# Antibody Recognition of an S4 Domain Protein

The target is an RNA-binding S4 domain-containing protein from Acetobacteraceae.

Target sequence: MTLFPLSSALCRLGLAGSPQEAQALIRLELVRIDGDRATASASVGYGVTISLRNGPSAVVSRQAMGVR

Starting antibody Fv: VH: EVQLVESGGGVVQPGGSLRLSCAASGFTLSKSFMHWVRQAPGKGLEWVSVILPRVDVAYYADSVKGRFSISRDDSKNSLYLQMNSLRTEDTALYYCAKLDLTAGDDDPPSPSDNDVWGQGTTVTVSS VL: QSVLTQPPSASGTPGQRVTISCSGSSSNTGSNGINWYQQLPGTAPKLLIYSNNKRPSGVPDRFSGSKSGTSASLAISGLQSEDEADYYCAATDDYLRWVFGGGTKLTVL

Co-folded model of the target and the binder:
């Protein structure tokens, strides 16, 4: 089962512009994983929806993560 | 070309209100950390507020919290600062700035790509 | 503590090396590092150093930065008359609030 650190997934999905931005979004509790609050140590697999509060969302997919 | 142009400054009495505008060109404002930073005459830089990229979430310096409101209009690629209950200590040159959290480990950006400042607009609050 | 402390002034002669210090605390010199800004008279600030020691494209390599613990330093080697300006250190706290130092006026003698 392939898992990605949440901050890496945020960046690769275009929901954060940098690792520092991703960590800030998580610290501010602005990130949801399938609607649940997320922690900095969270990891996500394919099929999971990551969303920003009052903002965009994306599904963790092979195409979105740049995996062939 | 990346550019920020502030406007809306002026002279107001204590307790008054003023709305500052900042027009952005050369980048998508809603994808950047957008800030207001002020500088009182002869003094240093003081951070005022930020609005986060991609979400409608904002934070404020303690000195302005509850009185100032930052917002953006994505259709006009513009940033705003609504200033209410103005005090004489709010007198300053107000800069609009693009100050993203660094991506320096991946790609070192140029100053125009990572950090952009306008020329500022002057607010004078005089009793 | 939300204060970054800089000396109010510094000076040097052309060709010399000058350093400007910036002292903070662990709460305001957190994980995002220290930036340095140059403000020439009558102009907006310009980024010189980010992430403690990195230079944006277009900034000469005679500008360098370092950080040890909660203290940071900007060094300017080969000092030139055009370096006469105000210099600010800056950092974000963990809640995206920026803090600027009080600024250092550099005079080139």
């Amino acid at each position: 089962m392939t898992l990605f650190p949440l901050s890496s997934a945020l960046c690769r999905l275009g929901l954060a512009g940098s690792p520092q931005e991703a960590q800030a979004l998580i610290r501010l509790e602005l990130v949801r994983i399938d609607g649940d609050r997320a922690t900095a140590s969270a990891s996500v697999g394919y099929g999971v929806t990551i969303s920003l509060r009052n903002g965009p969302s994306a599904v963790v997919s092979r195409q979105a993560m740049g995996v062939r | 070309e990346v550019q920020l142009v502030e406007s809306g400054g002026g002279v107001v009495q204590p307790g008054g209100s003023l709305r500052l505008s900042c027009a952005a060109s050369g980048f998508t404002l809603s994808k950047s950390f957008m800030h207001w930073v002020r500088q009182a005459p002869g003094k240093g830089l003081e951070w005022v507020s930020v609005i986060l990229p991609r979400v409608d979430v904002a934070y404020y310096a303690d000195s302005v919290k509850g009185r100032f409101s930052i917002s953006r209009d994505d259709s006009k690629n513009s940033l705003y600062l609504q200033m209410n209950s103005l005090r004489t200590e709010d007198t300053a040159l107000y800069y609009c700035a693009k100050l993203d959290l660094t991506a320096g480990d991946d790609d070192p950006p140029s100053p125009s790509d990572n950090d952009v400042w306008g020329q500022g607009t002057t607010v004078t609050v005089s009793s | 503590q939300s204060v970054l402390t800089q000396p109010p002034s510094a000076s040097g002669t052309p060709g010399q090396r000058v350093t400007i210090s910036c002292s903070g605390s662990s709460s305001n010199t957190g994980s995002n590092g220290i930036n340095w800004y140059q403000q020439l008279p009558g102009t907006a600030p310009k980024l010189l150093i980010y992430s403690n020691n990195k230079r944006p494209s277009g900034v000469p390599d005679r500008f360098s930065g370092s950080k040890s613990g909660t203290s940071a330093s900007l060094a300017i080697s080969g000092l030139q008359s055009e370096d006469e300006a105000d210099y600010y250190c800056a950092a974000t706290d963990d809640y995206l609030r920026w803090v600027f130092g009080g600024g250092t006026k550099l005079t080139v003698l």

All structures and binding outcomes here are computed predictions, and none comes from an experiment.

## Round 1

H:F33Y with L:Y95G scores below the starting design, which remains the reference, the best design so far. (H: and L: mark the heavy and light chains, each numbered sequentially; target residues have no prefix.)

Originally, H:F33 rests against E21 and L:Y95 against L28, both on a target helix. The variant cannot be placed reliably, so contacts do not show whether the added hydroxyl or the deleted ring is responsible.

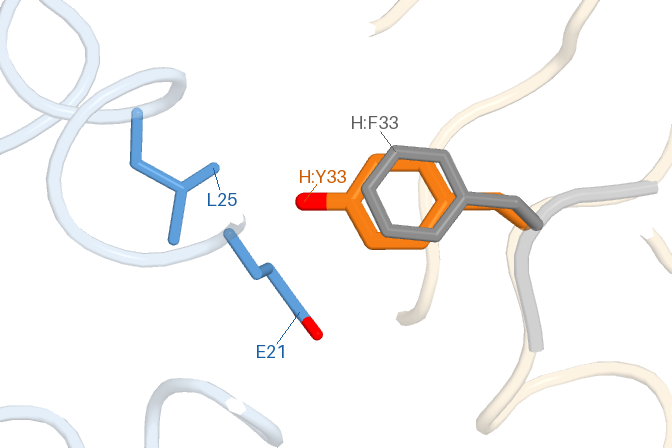
H:F33Y overlaid on the reference pose, with the old side chain gray, the new one orange, and target residues E21 and L25 blue. Dashes in these pictures mark polar contacts in a single prediction; some don't hold up in repeat predictions, and the text doesn't count them.

## Round 2

Together, H:R54Y and L:L96R are predicted to diminish binding greatly, and both are dropped.

H:R54 forms a salt bridge with E21, donates a hydrogen bond to the G14 backbone and lies against L15 and P56. L:L96 covers A24 and L28. No dependable pose emerges for the variant, but tyrosine cannot supply the salt bridge, and arginine probably suits the nonpolar patch poorly.

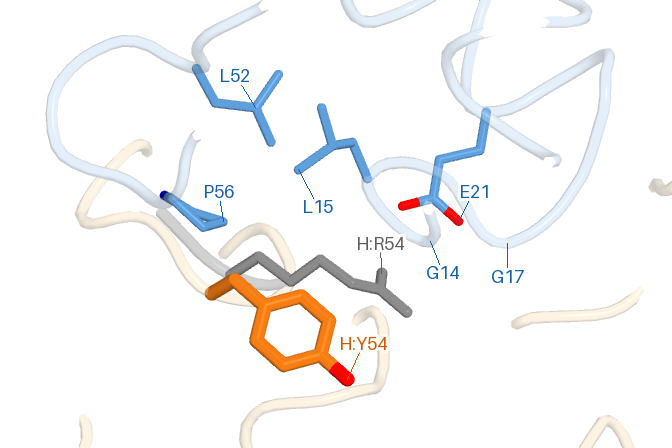
H:R54Y overlaid on the reference pose near G14, L15, E21 and P56.

## Round 3

The design carrying L:S31T and L:N32Y is superior by the score and becomes the reference.

L:S31 has no stable contact, whereas threonine grazes R27. L:N32 brushes Q20 and R27, and its replacement brushes A24 and R27. Elsewhere, the H:D56 backbone gains hydrogen bonding to N54. The larger side chains may help seat the antibody, although neither swap can be credited separately.

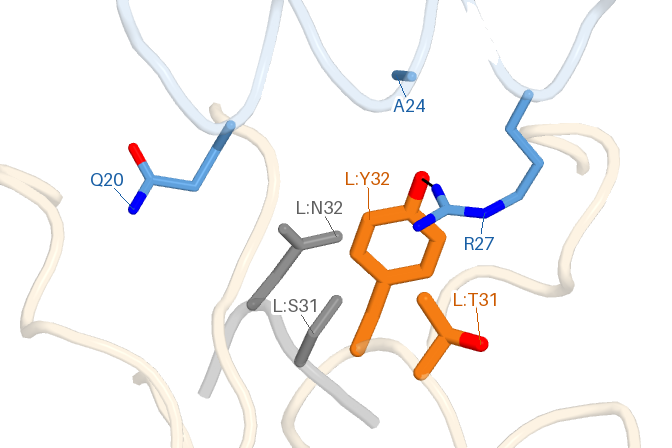
L:N32Y and L:S31T beside Q20, A24 and R27.

## Round 4

Combining H:P108G with L:Y32I gives a design that is inferior by the score, so the reference stands.

The faint contacts of H:P108 with Q20 and of L:Y32 with A24 and R27 disappear, as does a hydrogen bond from the H:D56 backbone to N54. Glycine may loosen CDR-H3, while isoleucine lacks the reach and polar tip of tyrosine.

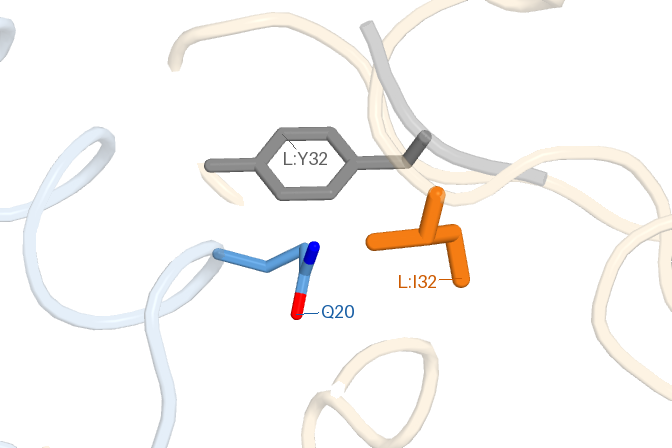
L:Y32I near Q20, with the reference overlaid on the new pose.

## Round 5

H:A103G, H:S112Y and L:Y95R are jointly predicted to boost binding, and all pass into the new reference.

H:G103 now skims Q20, while H:112 has no lasting contact in either form. L:R95 only grazes L28, where tyrosine was packed. H:R54 gains packing against P56, but H:D56 loses a backbone hydrogen bond to N54. These mixed changes do not readily explain the gain, though they suggest that a ring at L:95 is dispensable.

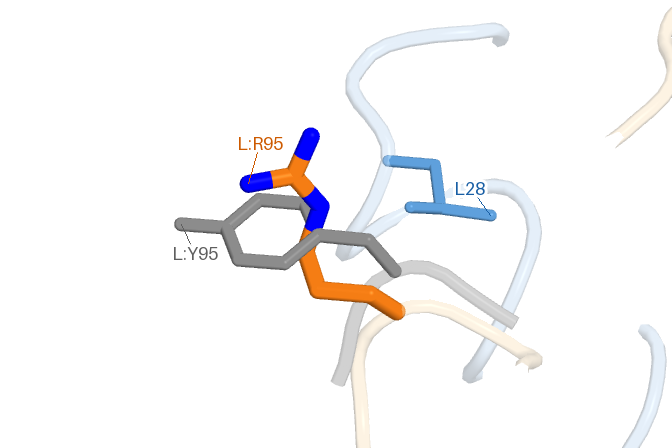
L:Y95R beside L28.

## Round 6

With H:F33T, H:D56S and L:D94P, the design scores far below the reference and is set aside.

Threonine loses the packing of H:F33 against E21. H:S56 keeps a marginal contact with N54, and L:P94 still brushes L28 but no longer R27. Losing the broad phenyl surface is a plausible cause, although proline could also distort CDR-L3.

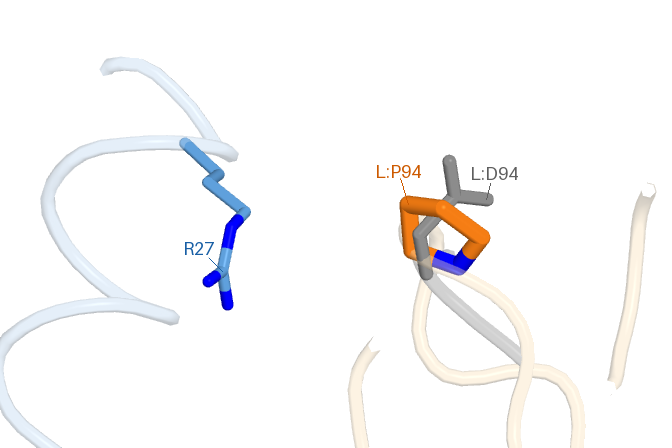
L:D94P beside R27.

## Round 7

The pair H:F33S and L:R95D is far inferior by the score and is not kept.

Serine removes the ring that lies on E21, and aspartate reverses the charge beside L28. The variant's placement is too uncertain to interpret. Tyrosine, threonine and serine at H:33 have all appeared in poorer designs, which suggests a preference for a nonpolar ring, though each comes with other swaps.

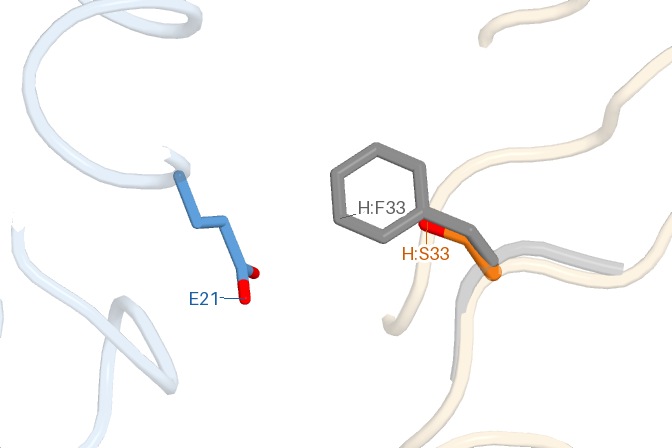
H:F33S overlaid on the reference pose beside E21.

## Round 8

H:G103A with H:D115N scores above the reference and takes its place.

The restored alanine skims Q20 as glycine does, and H:115 has no persistent contact before or after. The gains appear in the light chain: L:Y32 settles against Q20, and L:D94 packs against R27 and hydrogen-bonds to it through the backbone. A stiffer or less acidic CDR-H3 may adjust the fit indirectly.

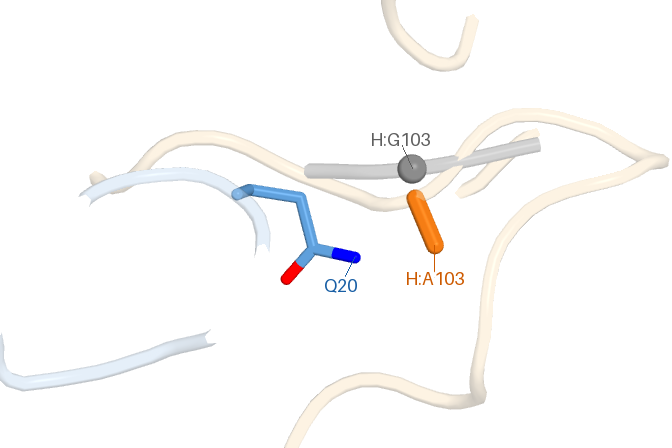
H:G103A beside Q20.

## Round 9

Introducing H:L52V, H:D107I and L:L96Q is predicted to diminish binding sharply. The reference is retained.

Some contacts grow: H:V52 packs against L30, H:I107 meets Q20 and Q23, and H:R54 bonds to the L15 backbone. However, L:Q96 keeps A24 but loses L28, H:F33 moves from E21 to A24 and L28, L:Y32 stops packing against Q20, and L:D94 loses its bond to R27. The new contacts apparently cannot repay the disturbance along the helix, where polar glutamine may be a poor substitute for leucine.

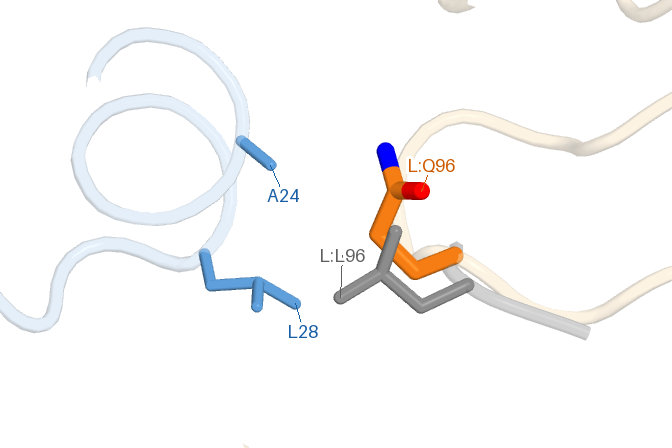
L:L96Q beside A24 and L28.

## Round 10

H:V57I and H:Y59F leave the design about level with the reference, which stays in place.

Isoleucine covers L30 as valine does, and phenylalanine preserves the packing against L28. Both target leucines still meet nonpolar partners, so the added carbon and missing hydroxyl seem to matter little.

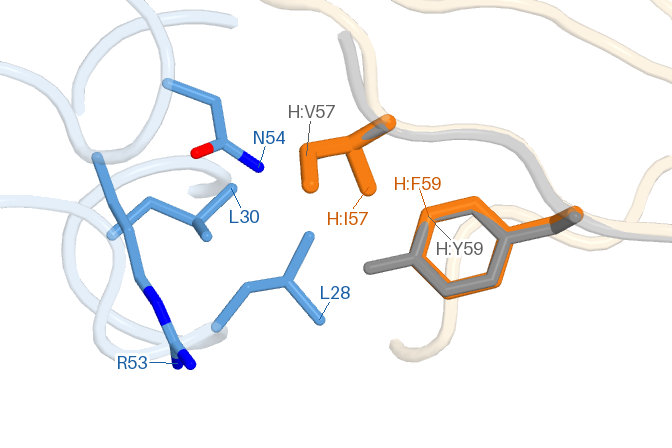
H:V57I and H:Y59F near L28, L30, R53 and N54.

## Round 11

Pairing H:V57I with L:D94N is predicted to leave binding essentially unchanged, and neither swap is adopted.

H:I57 again rests on L30. L:N94 retains both the packing and the hydrogen bond with R27. That bond uses the antibody's backbone, which probably explains why a neutral side chain of similar shape serves as well as aspartate.

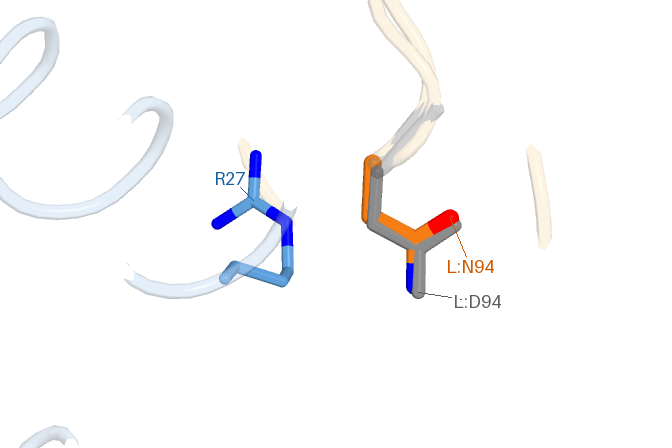
L:D94N beside R27.

## Round 12

The variant bearing H:V55Y and L:T31S scores far below the reference and is discarded.

H:V55 packs against target L52. Tyrosine extends this to L25 and P56 and bonds to the L15 backbone, while L:S31 gives up a faint contact with R27. The whole antibody shifts: H:F33 and H:L101 gain A24 and H:L52 gains L28, but H:R54 loses its packing against L15 and P56, and H:L101 its packing against Q20. The bulky ring may win its contacts by displacing better ones.

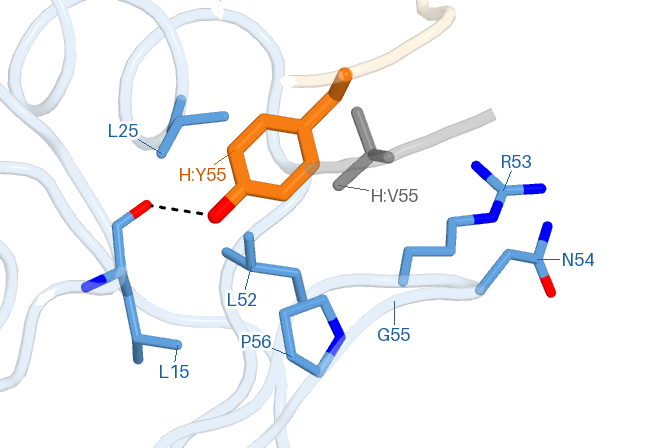
H:V55Y among target residues L15, L25, L52 and P56.

## Round 13

H:R54W plus L:unchanged light chain and H:L101S is far inferior by the score, leaving the reference as it is.

In the reference, H:R54 bonds to G14 and E21 while lying along L15, A16 and P56, and H:L101 leans on Q20. The variant has no trustworthy pose. Tryptophan offers surface without positive charge, and serine removes most of leucine's bulk, so either could be costly.

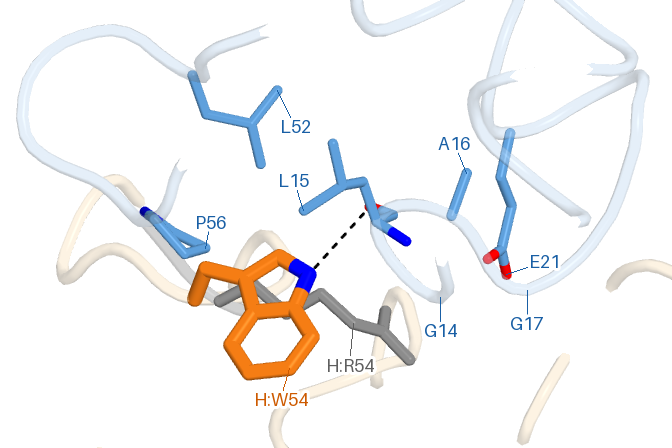
H:R54W overlaid on the reference pose near G14, L15, A16, E21 and P56.

## Round 14

Swapping in H:L52F and H:R54M is predicted to diminish binding substantially, and neither is carried forward.

H:F52 packs against L28, where leucine only brushes L30. Methionine keeps L15 but loses the E21 salt bridge, the G14 hydrogen bond and the packing against A16 and P56. Hydrogen bonds from H:P108 to Q20 and L:Y32 to R27 also vanish, along with L:D94 packing against R27. Taken with the tyrosine and tryptophan variants, this suggests that H:54 needs arginine's charged tip as well as its length.

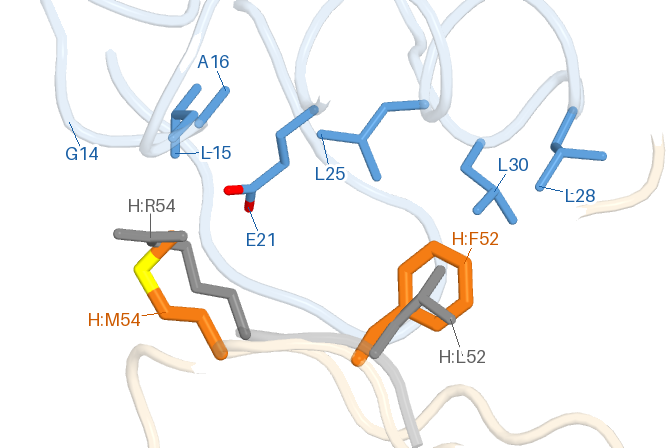
H:R54M and H:L52F near G14, L15, E21, L28 and L30.

## Round 15

A design with H:T102Y and H:P108Y scores far below the reference, which holds.

H:Y102 loses threonine's slight contact with Q20. H:Y108 lies across G17, S18 and P19 but forfeits the backbone hydrogen bond to Q20, and L:D94 loses its bond to R27. Since glycine here also accompanies a setback, proline may serve by shaping the loop toward Q20.

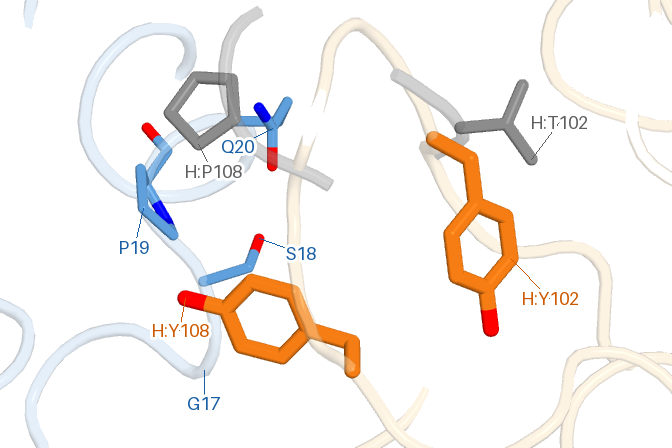
H:P108Y and H:T102Y near G17, S18, P19 and Q20, with the reference overlaid on the new pose.

## Round 16

H:Y59W together with L:Y32D proves far inferior by the score and is rejected.

Tryptophan still covers L28. Aspartate, however, keeps neither the packing of L:Y32 against Q20 nor its hydrogen bond to R27. H:D107 gains a bond to Q20, but H:P108 loses its own, and L:D94 stops packing against R27. Despite its complementary charge, aspartate may be too short to reach R27, although a cost from tryptophan cannot be excluded.

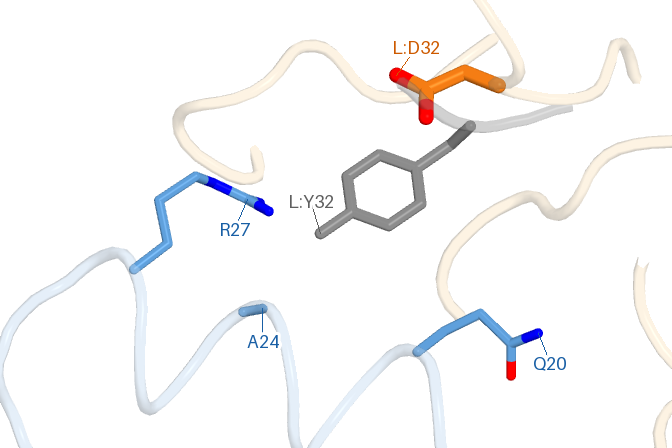
L:Y32D beside Q20, A24 and R27.

## Round 17

The swaps H:L101N and L:Y32H are predicted to diminish binding severely, so the reference remains.

Both replace side chains that pack against Q20, and L:Y32 also bonds to R27. The variant's contacts cannot be assigned with confidence. More polar asparagine and shorter histidine may leave this part of the helix poorly covered.

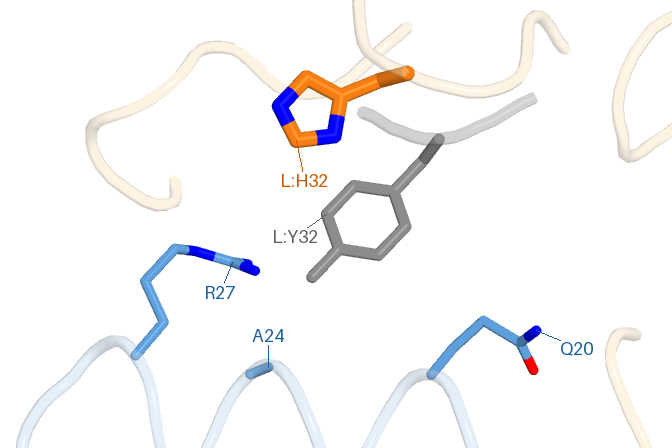
L:Y32H overlaid on the reference pose near Q20, A24 and R27.

## Round 18

H:L52T combined with L:D94Y scores far below the reference and is not retained.

H:L52 only grazes L30, whereas L:D94 packs against R27 and bonds to it through the backbone. With no credible pose for the variant, the cause stays open. Asparagine is tolerated at L:94 while proline and tyrosine accompany large losses, hinting that size and backbone shape matter there.

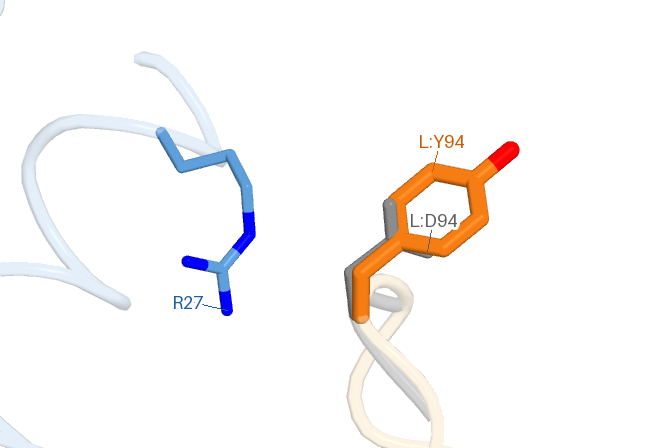
L:D94Y overlaid on the reference pose beside R27.

## The resulting design

The best design is the reference established in round 8, which differs from the start by H:S112Y, H:D115N, L:S31T, L:N32Y and L:Y95R. It scores far above the starting antibody, and its interface is predicted with moderate confidence.

Final sequence: VH: EVQLVESGGGVVQPGGSLRLSCAASGFTLSKSFMHWVRQAPGKGLEWVSVILPRVDVAYYADSVKGRFSISRDDSKNSLYLQMNSLRTEDTALYYCAKLDLTAGDDDPPSPYDNNVWGQGTTVTVSS VL: QSVLTQPPSASGTPGQRVTISCSGSSSNTGTYGINWYQQLPGTAPKLLIYSNNKRPSGVPDRFSGSKSGTSASLAISGLQSEDEADYYCAATDDRLRWVFGGGTKLTVL

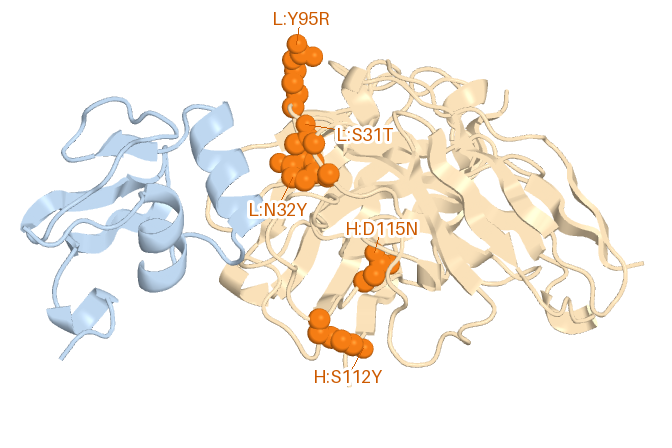
The whole final complex, with the target pale blue, the antibody pale orange, and side chains that differ from the start as orange spheres.

## What this target wants from a binder

Because every round combines swaps, preferences at single positions are inferences. The predictions favor arginine at H:54, where it links E21 to the G14 backbone and lies along L15, A16 and P56. Around it they favor largely nonpolar packing: H:F33 and H:P53 against E21, H:L101 against Q20, and L:L96 over A24 and L28. Compact valine suits H:55 beside target L52, valine or isoleucine suits H:57 beside L30, and tyrosine or phenylalanine suits H:59 beside L28.

For the polar side chains of the helix, the predictions favor tyrosine at L:32 to span Q20 and R27, with H:P108 and H:S110 hydrogen-bonding to Q20. Either aspartate or asparagine at L:94 can present the backbone to R27.

They disfavor removing the charge at H:54, placing polar residues at H:33, H:101 or L:96, shortening L:Y32, and introducing bulky rings at H:55, H:108 or L:94. Added contact surface is not expected to improve binding when it displaces the existing interactions with Q20, E21 and R27.